The target was the gliding motility protein GldH from Bacteroidota.

Target sequence: MVNIKKKTLFGLIIVIISLSACNNRAVYSDYTEIPSAVWAKDRFFSFNVEIDDVEALYEIDLLIRNNDMFPRQNLWLSAVQEHNGLQIKVDTVNVFLLDEQGKWRGKGLGTGYDNYFIWQQRVKFPAKGNYVFRFGHLMRIDVLEGIERIGIEVIKEKQY

Starting minibinder sequence: SRKKFQIDVPKDEDHPAMLLTIEVVNEGDIRTVNIIVEAEDKPEPLLIVITSPNDPDDLRRQVIEHLGELDPQEILEYVIGVVVLE

Folding the sequences together gives this model.
């Protein structure tokens, strides 16, 4: 029984690994919709990321979808990282949603523009468990229009 | 041609929060760049006018002359790009 279960589990593991090979480095990828693309200055959006491998290095990317109502060239974000209810890092992040020629940098079919920004690279998490990433805006605008989605992607980097 | 750009610059220990409004106007061989600086601690905006025979090196030099102390550096580089690439 034990040998049969081990052989069956090994075969199942091989199939599972093969089916997920194109995504095996991403540990988290999610976004939230910002209702009506209206973002109040005191509103934060949170993402719960589970880290199981603390020997790995990670890349953290920002996912931002904007529309034509966005009023500026750039977006300032407050990015707060928490672990076990404790704030461990606070960053101020600037991203440009328009290029120097006045064109939206994001990709889309005309109603919204999807942007991917590398935010952090070679990140080492000090402990296993849940990490909370929280985002608010730091624009000189109390109620910001034109951001439809905000999210993150956490990717395990290749090791040599 | 005429294009308008608005860049938010956050408060820093060395300067107040600012809004930069940049308008690039091309007429023949002459480029005129109007930069309006609205600082949160000043009631009146600052107007900077740059005029050039559309020479990228001259435009870059003039932007740095007026705004070379912009922080962070990525904002200054973006402004130079806006001014030069039109």
């Amino acid at each position: 029984m034990v040998n049969i279960k081990k052989k069956t589990l090994f075969g199942l593991i091989i199939v599972i690994i093969s089916l997920s090979a194109c995504n095996n480095r991403a540990v988290y990828s999610d976004y939230t919709e910002i209702p009506s693309a209206v973002w109040a200055k005191d509103r934060f959006f949170s993402f719960n990321v589970e880290i199981d491998d603390v020997e790995a290095l990670y890349e953290i990317d920002l996912l931002i979808r904007n529309n034509d109502m966005f009023p500026r060239q750039n977006l300032w974000l407050s990015a707060v990282q928490e672990h076990n209810g404790l704030q461990i890092k606070v960053d101020t992040v600037n991203v440009f949603l328009l290029d120097e020629q006045g064109k939206w940098r994001g990709k889309g079919l005309g109603t919204g523009y999807d942007n991917y920004f590398i935010w952090q690279q070679r990140v080492k998490f000090p402990a296993k468990g849940n990490y909370v990433f929280r985002f608010g805006h730091l624009m000189r605008i109390d109620v910001l229009e034109g951001i439809e989605r905000i999210g993150i992607e956490v990717i395990k980097e290749k090791q040599y | 041609s005429r294009k308008k750009f608005q860049i938010d610059v956050p408060k820093d220990e060395d300067h107040p929060a600012m809004l930069l409004t940049i308008e690039v106007v091309n007429e023949g061989d002459i480029r005129t760049v109007n930069i309006i600086v609205e600082a949160e601690d000043k009631p009146e905006p600052l107007l900077i006018v740059i005029t050039s025979p559309n020479d990228p090196d001259d435009l870059r030099r003039q932007v740095i002359e007026h705004l070379g102390e912009l922080d962070p550096q990525e904002i200054l580089e973006y402004v130079i790009g806006v001014v030069v690439l039109e």

All structures and binding outcomes described here were computed, not measured experimentally.

## Design 1: Y78R

In this binder, Y78R was predicted to reduce binding and was not kept. Y78, in the binder's second helix, lay against target Q73, F96, D99 and E100, with hydrogen bonds to Q73 and the backbone of L98 and D99. Arginine preserved much of this but lost D99, and binder I75 lost contact with target F96. A new backbone hydrogen bond between binder E38 and target R140 did not compensate, suggesting that the site suited a flat phenol ring better than a flexible cation.

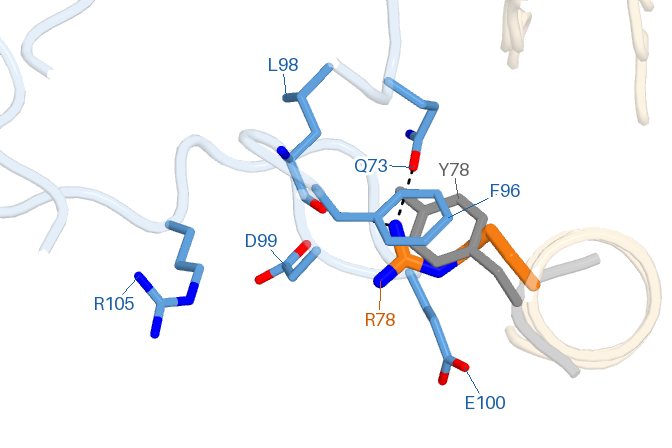
Binder Y78R, with the old side chain in gray, the new one in orange, and target Q73, F96, L98, D99, E100 and R105 in blue. These views use one predicted model apiece and draw its polar contacts as dashes; the discussion ignores those that don't recur across predictions.

## Design 2: E86W

Variant E86W showed essentially no change in predicted affinity and was set aside. The binder's C-terminal glutamate only grazed target Q101, whereas tryptophan rested against it, and the bond between binder E38 and target R140 appeared again. Covering a polar glutamine with a large ring apparently offered little.

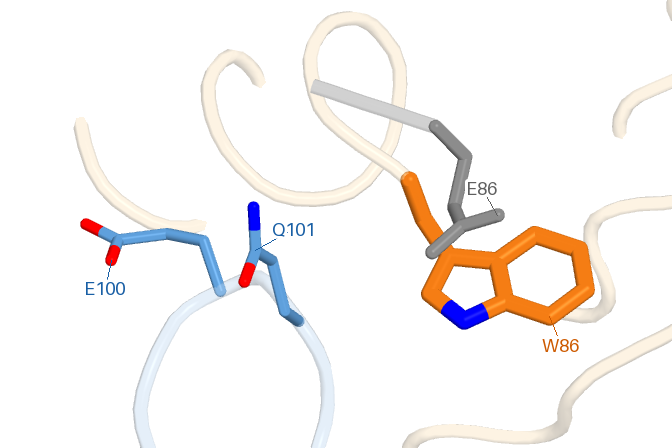
Binder E86W beside target E100 and Q101.

## Design 3: L19V

The modelled complex bearing L19V was likely no different in affinity from that of the running best, still the starting design, so leucine stayed. L19, on the binder's second strand, leaned against target R72, while the shorter valine scarcely reached R72 or R140. The leucine contact thus seemed to contribute little in this background.

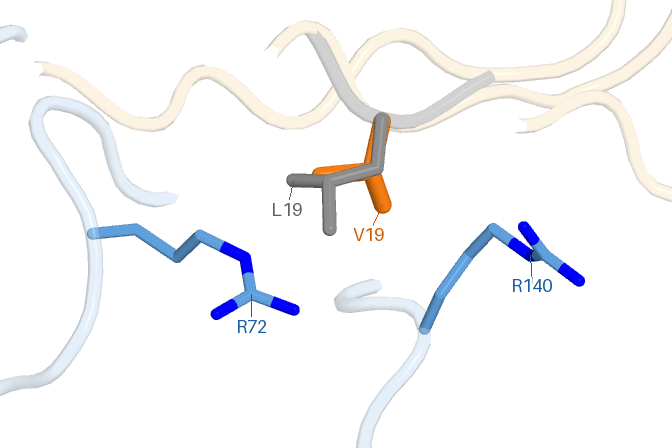
Binder L19V with target R72 and R140.

## Design 4: F5L

F5L was computed to be a probable impairment and was discarded. F5, on the binder's first strand, spanned target Q73 and the loop residues E100, Q101 and G102. Leucine retained only Q73. The broad aromatic face probably reached across to the loop in a way that a smaller aliphatic group could not.

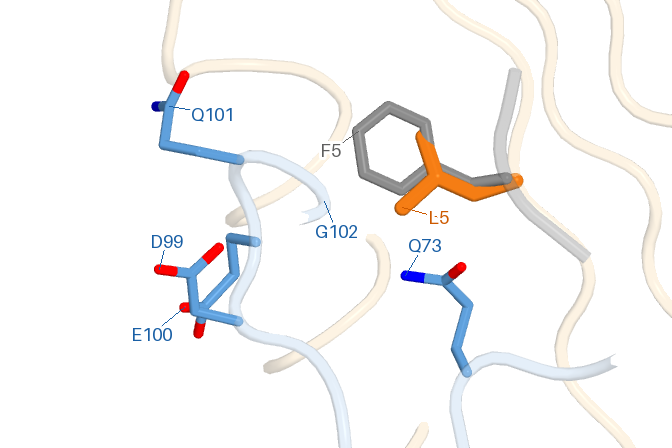
Binder F5L with target Q73 and D99 through G102.

## Design 5: F5V

In this binder, F5V was expected to reduce binding, and phenylalanine was retained. Like leucine, valine contacted target Q73 but gave up E100 through G102. Binder K3 gained a hydrogen bond to the backbone of target E100 without making up the deficit. Together, the two substitutions suggested that hydrophobicity alone was insufficient at this strand position.

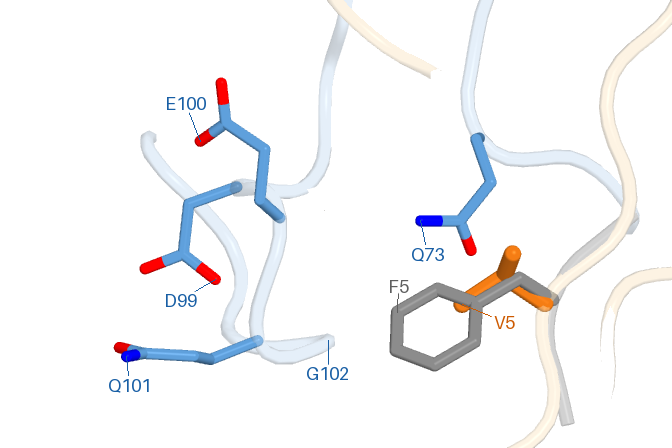
Binder F5V beside target Q73 and D99 through G102.

## Design 6: V82N

Variant V82N showed a large loss in predicted affinity and was dropped. V82, in the binder's second helix, sat against target E100. The variant could not be placed reliably on the target, so its contacts were unknown. Asparagine is polar and a poor helix former, and it may have spoiled a close nonpolar fit or unsettled the helix that also carried binder Y78.

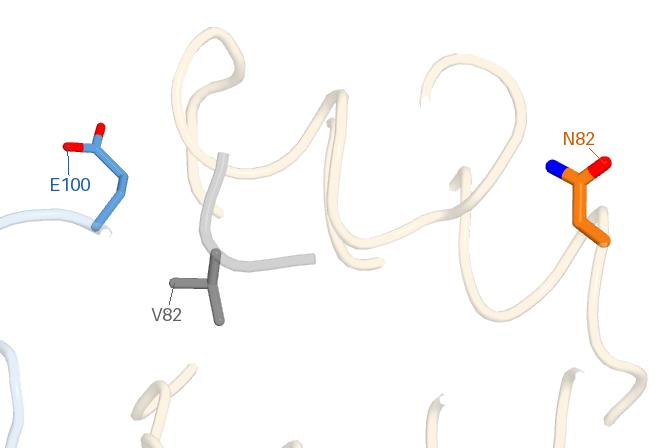
Binder V82N, laid onto the earlier design's pose, with target E100.

## Design 7: E86N

The modelled complex bearing E86N was likely tighter than that of the running best, and the substitution was carried forward. Where the terminal glutamate had merely brushed target Q101, asparagine formed a hydrogen bond to the backbone of target E100. Its amide can donate such a bond, which a carboxylate cannot. Removing a negative charge near target D99 and E100 was probably not the whole explanation, since tryptophan had done so without benefit.

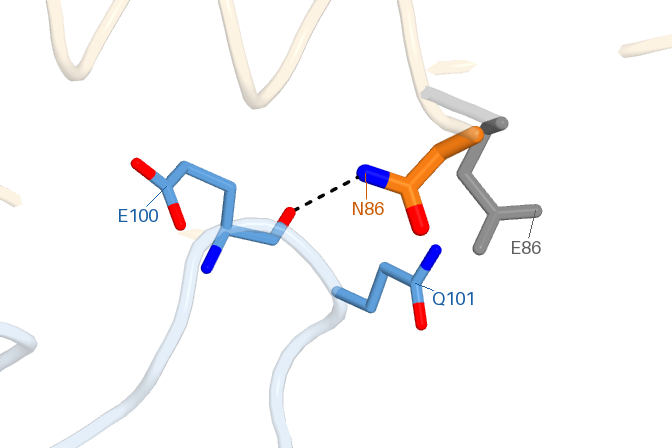
Binder E86N with target E100 and Q101.

## Design 8: E40D

E40D was computed to be a probable improvement and joined E86N in the running best. E40, in a binder loop, had only marginal contact with target R140. Aspartate formed a salt bridge with that arginine, and binder L19 also came to rest against it. Because the charge was unchanged, the gain was plausibly geometric, with the shorter side chain placing its carboxylate better.

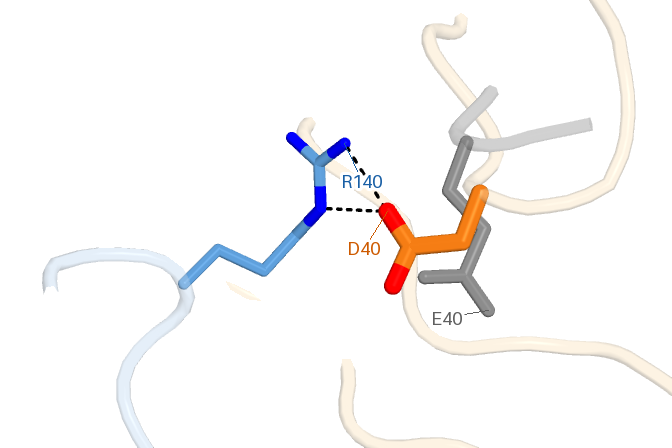
Binder E40D beside target R140.

## Design 9: E74Q

In this binder, E74Q was not predicted to alter binding appreciably and was not adopted. E74, in the binder's second helix, lay against target N94 and hydrogen-bonded to it. Glutamine made only glancing contact with target W76, N94 and F96. The lost bond was apparently worth little, as is common where water competes for polar groups.

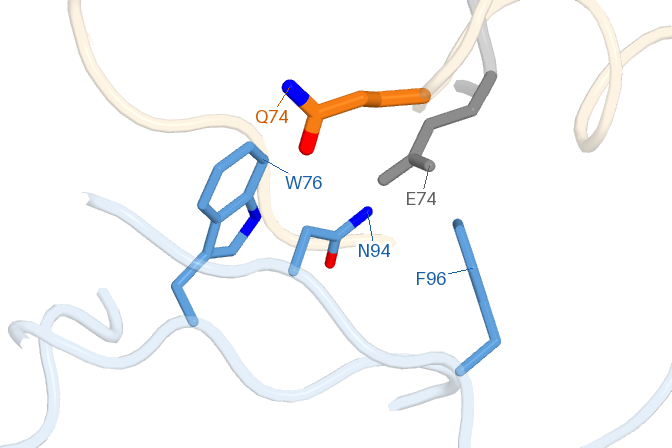
Binder E74Q with target W76, N94 and F96.

## Design 10: E38L

Variant E38L showed about the same predicted affinity, leaving the running best unchanged. At this position on the binder's third strand, glutamate and leucine both only skimmed target R140. The indifference to losing the charge suggested that proximity to an arginine did not by itself make an acid useful.

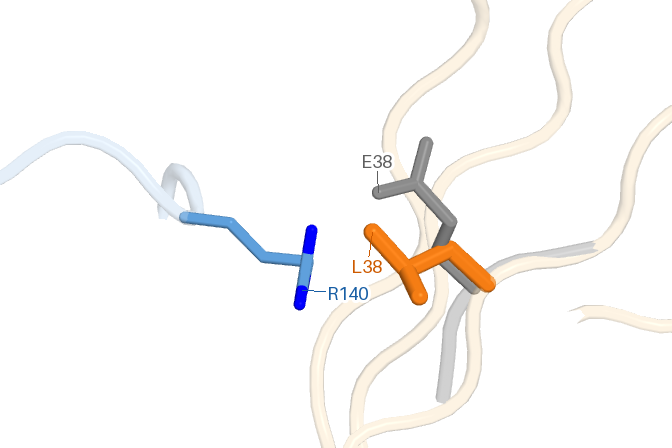
Binder E38L beside target R140.

## Design 11: I75A

The modelled complex bearing I75A was likely looser than that of the running best, so isoleucine stayed. From the binder's second helix, I75 nestled against target W76 and F96. Alanine made no persistent target contact, and binder P72 also lost its hold on W76. These aromatic strand residues probably required a sizeable nonpolar partner to cover them.

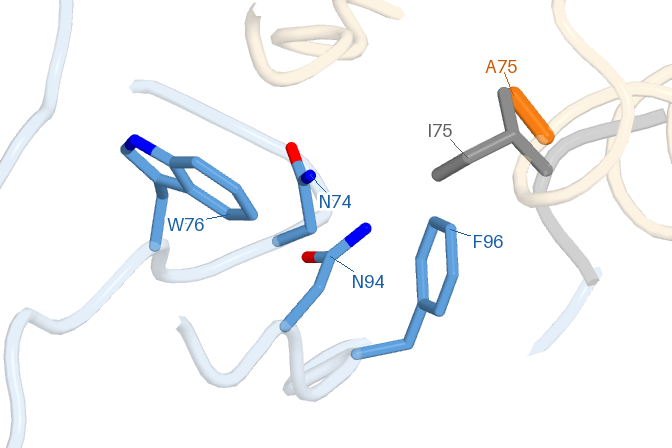
Binder I75A with target N74, W76, N94 and F96.

## Design 12: D8N

D8N was computed to be a probable impairment and was rejected. D8, on the binder's first strand, made backbone hydrogen bonds with target N74 and W76 and touched M139, all of which asparagine preserved. Lost were a salt bridge to target R72, contact with target R140 and a hydrogen bond to its backbone. Binder E74 also ceased to lie against target N94. As the two side chains are similar in size, the result pointed to a need for the carboxylate near these arginines.

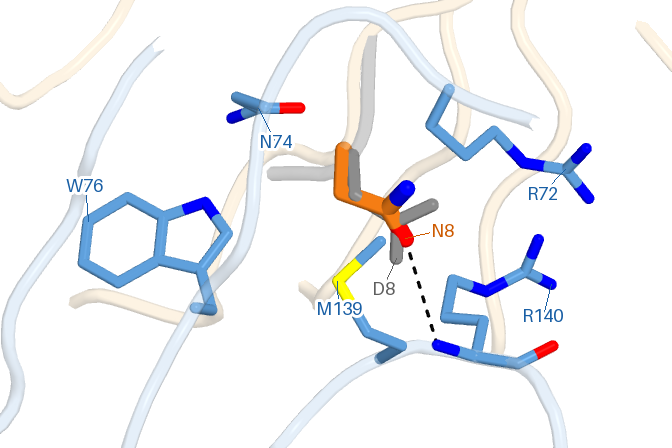
Binder D8N with target R72, N74, W76, M139 and R140.

## Design 13: L85P

In this binder, L85P was predicted to reduce binding and was not kept. L85, at the end of the binder's second helix, touched target E100 and Q101 only lightly, and proline made no lasting contact. Elsewhere, binder N86 lost its hydrogen bond to target E100, and binder L19 parted from target R140. Gains between binder K3 and the target Q101 backbone, and between binder F5 and target E100, did not offset this. Proline may have distorted the helix end that positioned N86.

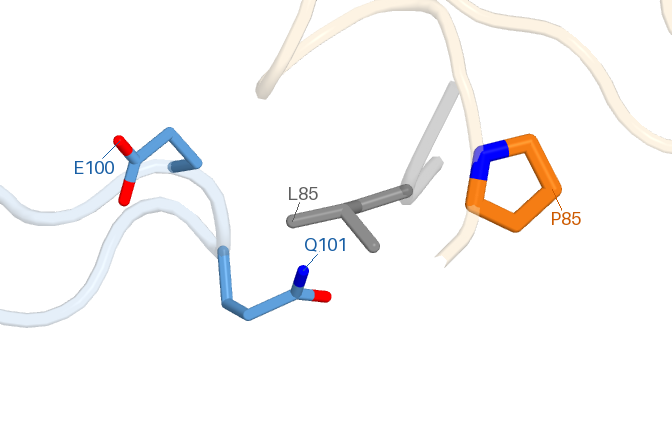
Binder L85P beside target E100 and Q101.

## Design 14: P10A

Variant P10A showed a gain in predicted affinity and became the running best, retaining E40D and E86N. In this binder loop, proline and alanine both rested against target W76, but with alanine binder D8 also contacted that tryptophan. Releasing the backbone constraint of proline may have let the adjoining strand settle more closely.

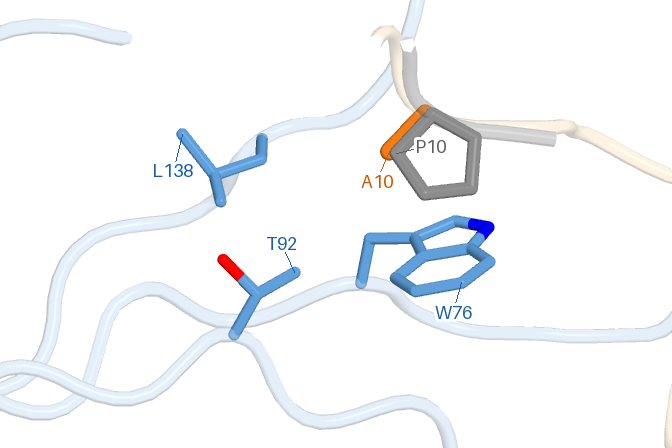
Binder P10A with target W76, T92 and L138.

## Design 15: P72F

The modelled complex bearing P72F was likely about as tight as that of the running best, and proline was kept. Both residues contacted target W76 from the loop preceding the binder's second helix. Phenylalanine found no additional partner, suggesting that the smaller ring already supplied the useful nonpolar contact.

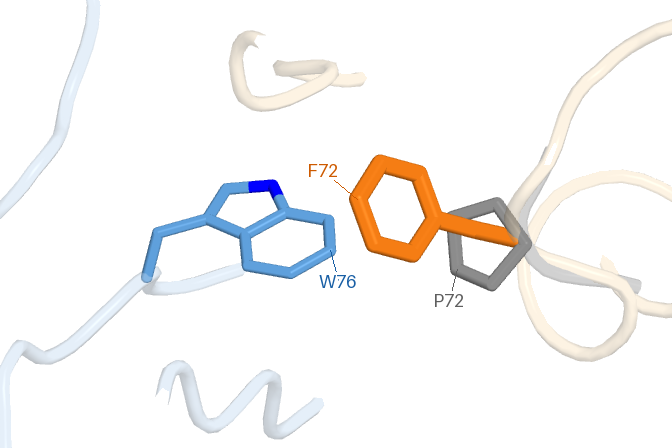
Binder P72F beside target W76.

## Design 16: L19Y

L19Y was computed to be a probable impairment and was discarded. On the binder's second strand, tyrosine kept leucine's contacts with target R72 and R140 and added a hydrogen bond to R72. Binder D8 gained a salt bridge with R72 but lost contact with target W76. The bulkier ring may have shifted D8 unfavorably, although the contacts alone did not clearly explain the result.

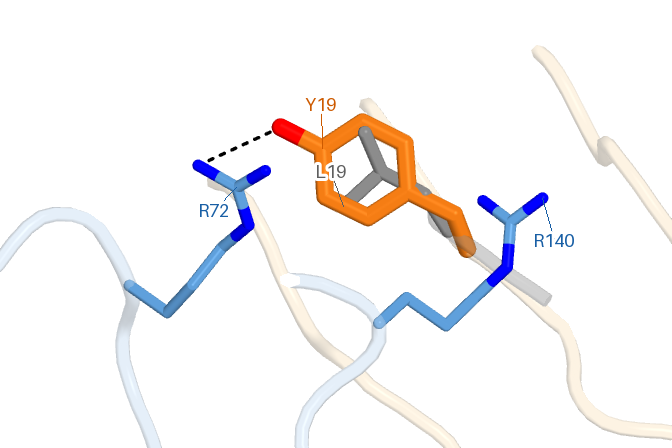
Binder L19Y with target R72 and R140.

## Design 17: A10W

In this binder, A10W was expected to leave binding much as it was, and alanine stayed. Tryptophan extended the loop's reach from target W76 to T92 and L138. Meanwhile, binder D8 traded close contact with target W76 and R140 for contact and a salt bridge with target R72, so gains and losses may have cancelled. The similar showing of alanine and tryptophan suggested that removing proline mattered more here than size.

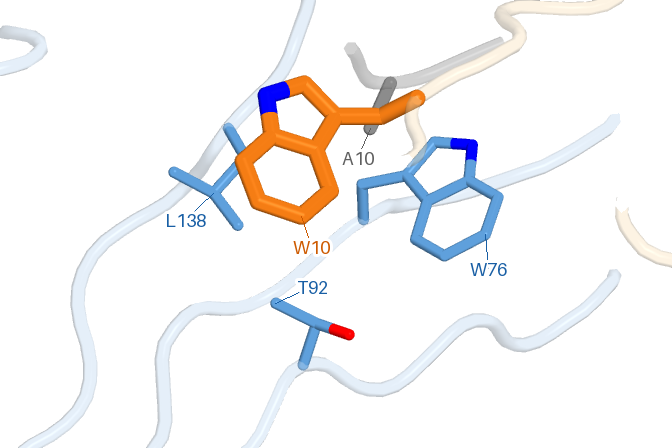
Binder A10W with target W76, T92 and L138.

## Design 18: N86L

Variant N86L showed a large loss in predicted affinity and was rejected. At the binder's C terminus, leucine lost the hydrogen bond to the target E100 backbone and only grazed E100 and Q101. New contacts from binder F5 to target E100 and G102 did not rescue it. Of the residues tried at position 86, only asparagine made this bond, which probably accounted for its advantage.

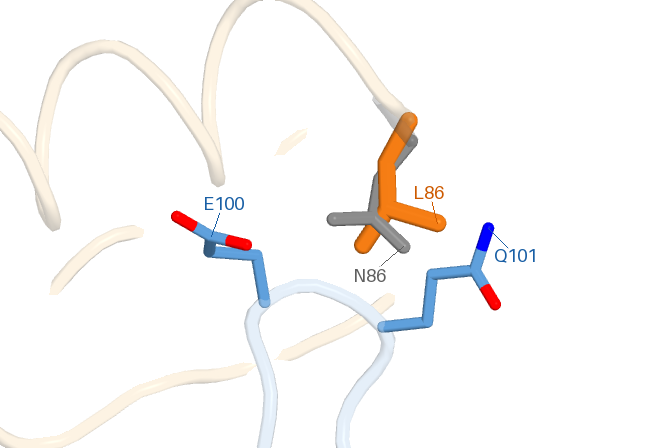
Binder N86L beside target E100 and Q101.

## Final design and interface preferences

The best design overall carried P10A, E40D and E86N. It was predicted to bind far better than the starting design, and its interface was modelled with confidence.

Final sequence: SRKKFQIDVAKDEDHPAMLLTIEVVNEGDIRTVNIIVEADDKPEPLLIVITSPNDPDDLRRQVIEHLGELDPQEILEYVIGVVVLN

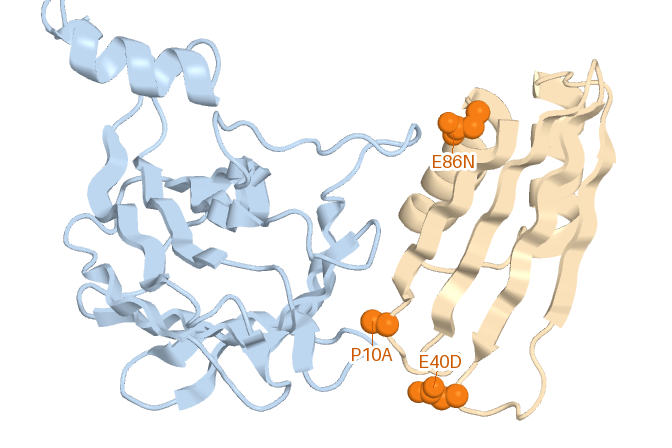
The whole final complex, with the target in pale blue, the binder in pale orange, and the side chains changed by P10A, E40D and E86N as orange spheres.

The predictions favored a binder whose first strand made backbone hydrogen bonds through Q6 and D8 to target Q73, N74 and W76, and whose second helix covered target F96 and the adjoining loop. On the binder, they favored aromatic rings at F5 and Y78, a substantial nonpolar side chain at I75, and valine over asparagine at position 82. The preferred polar side chains were short: aspartates at binder positions 8 and 40 near the target's arginines, and asparagine at position 86 to bond with the target E100 backbone. Binder position 10 accepted either alanine or tryptophan against target W76.

The predictions disfavored shrinking binder F5 or I75, neutralizing D8, and placing proline at position 10 or 85, tyrosine at 19 or arginine at 78. The largest predicted penalties came from V82N and N86L. Binder positions 38, 72 and 74 tolerated the substitutions tried, and added aromatic bulk at 10, 72 or 86 brought no predicted gain over the running best.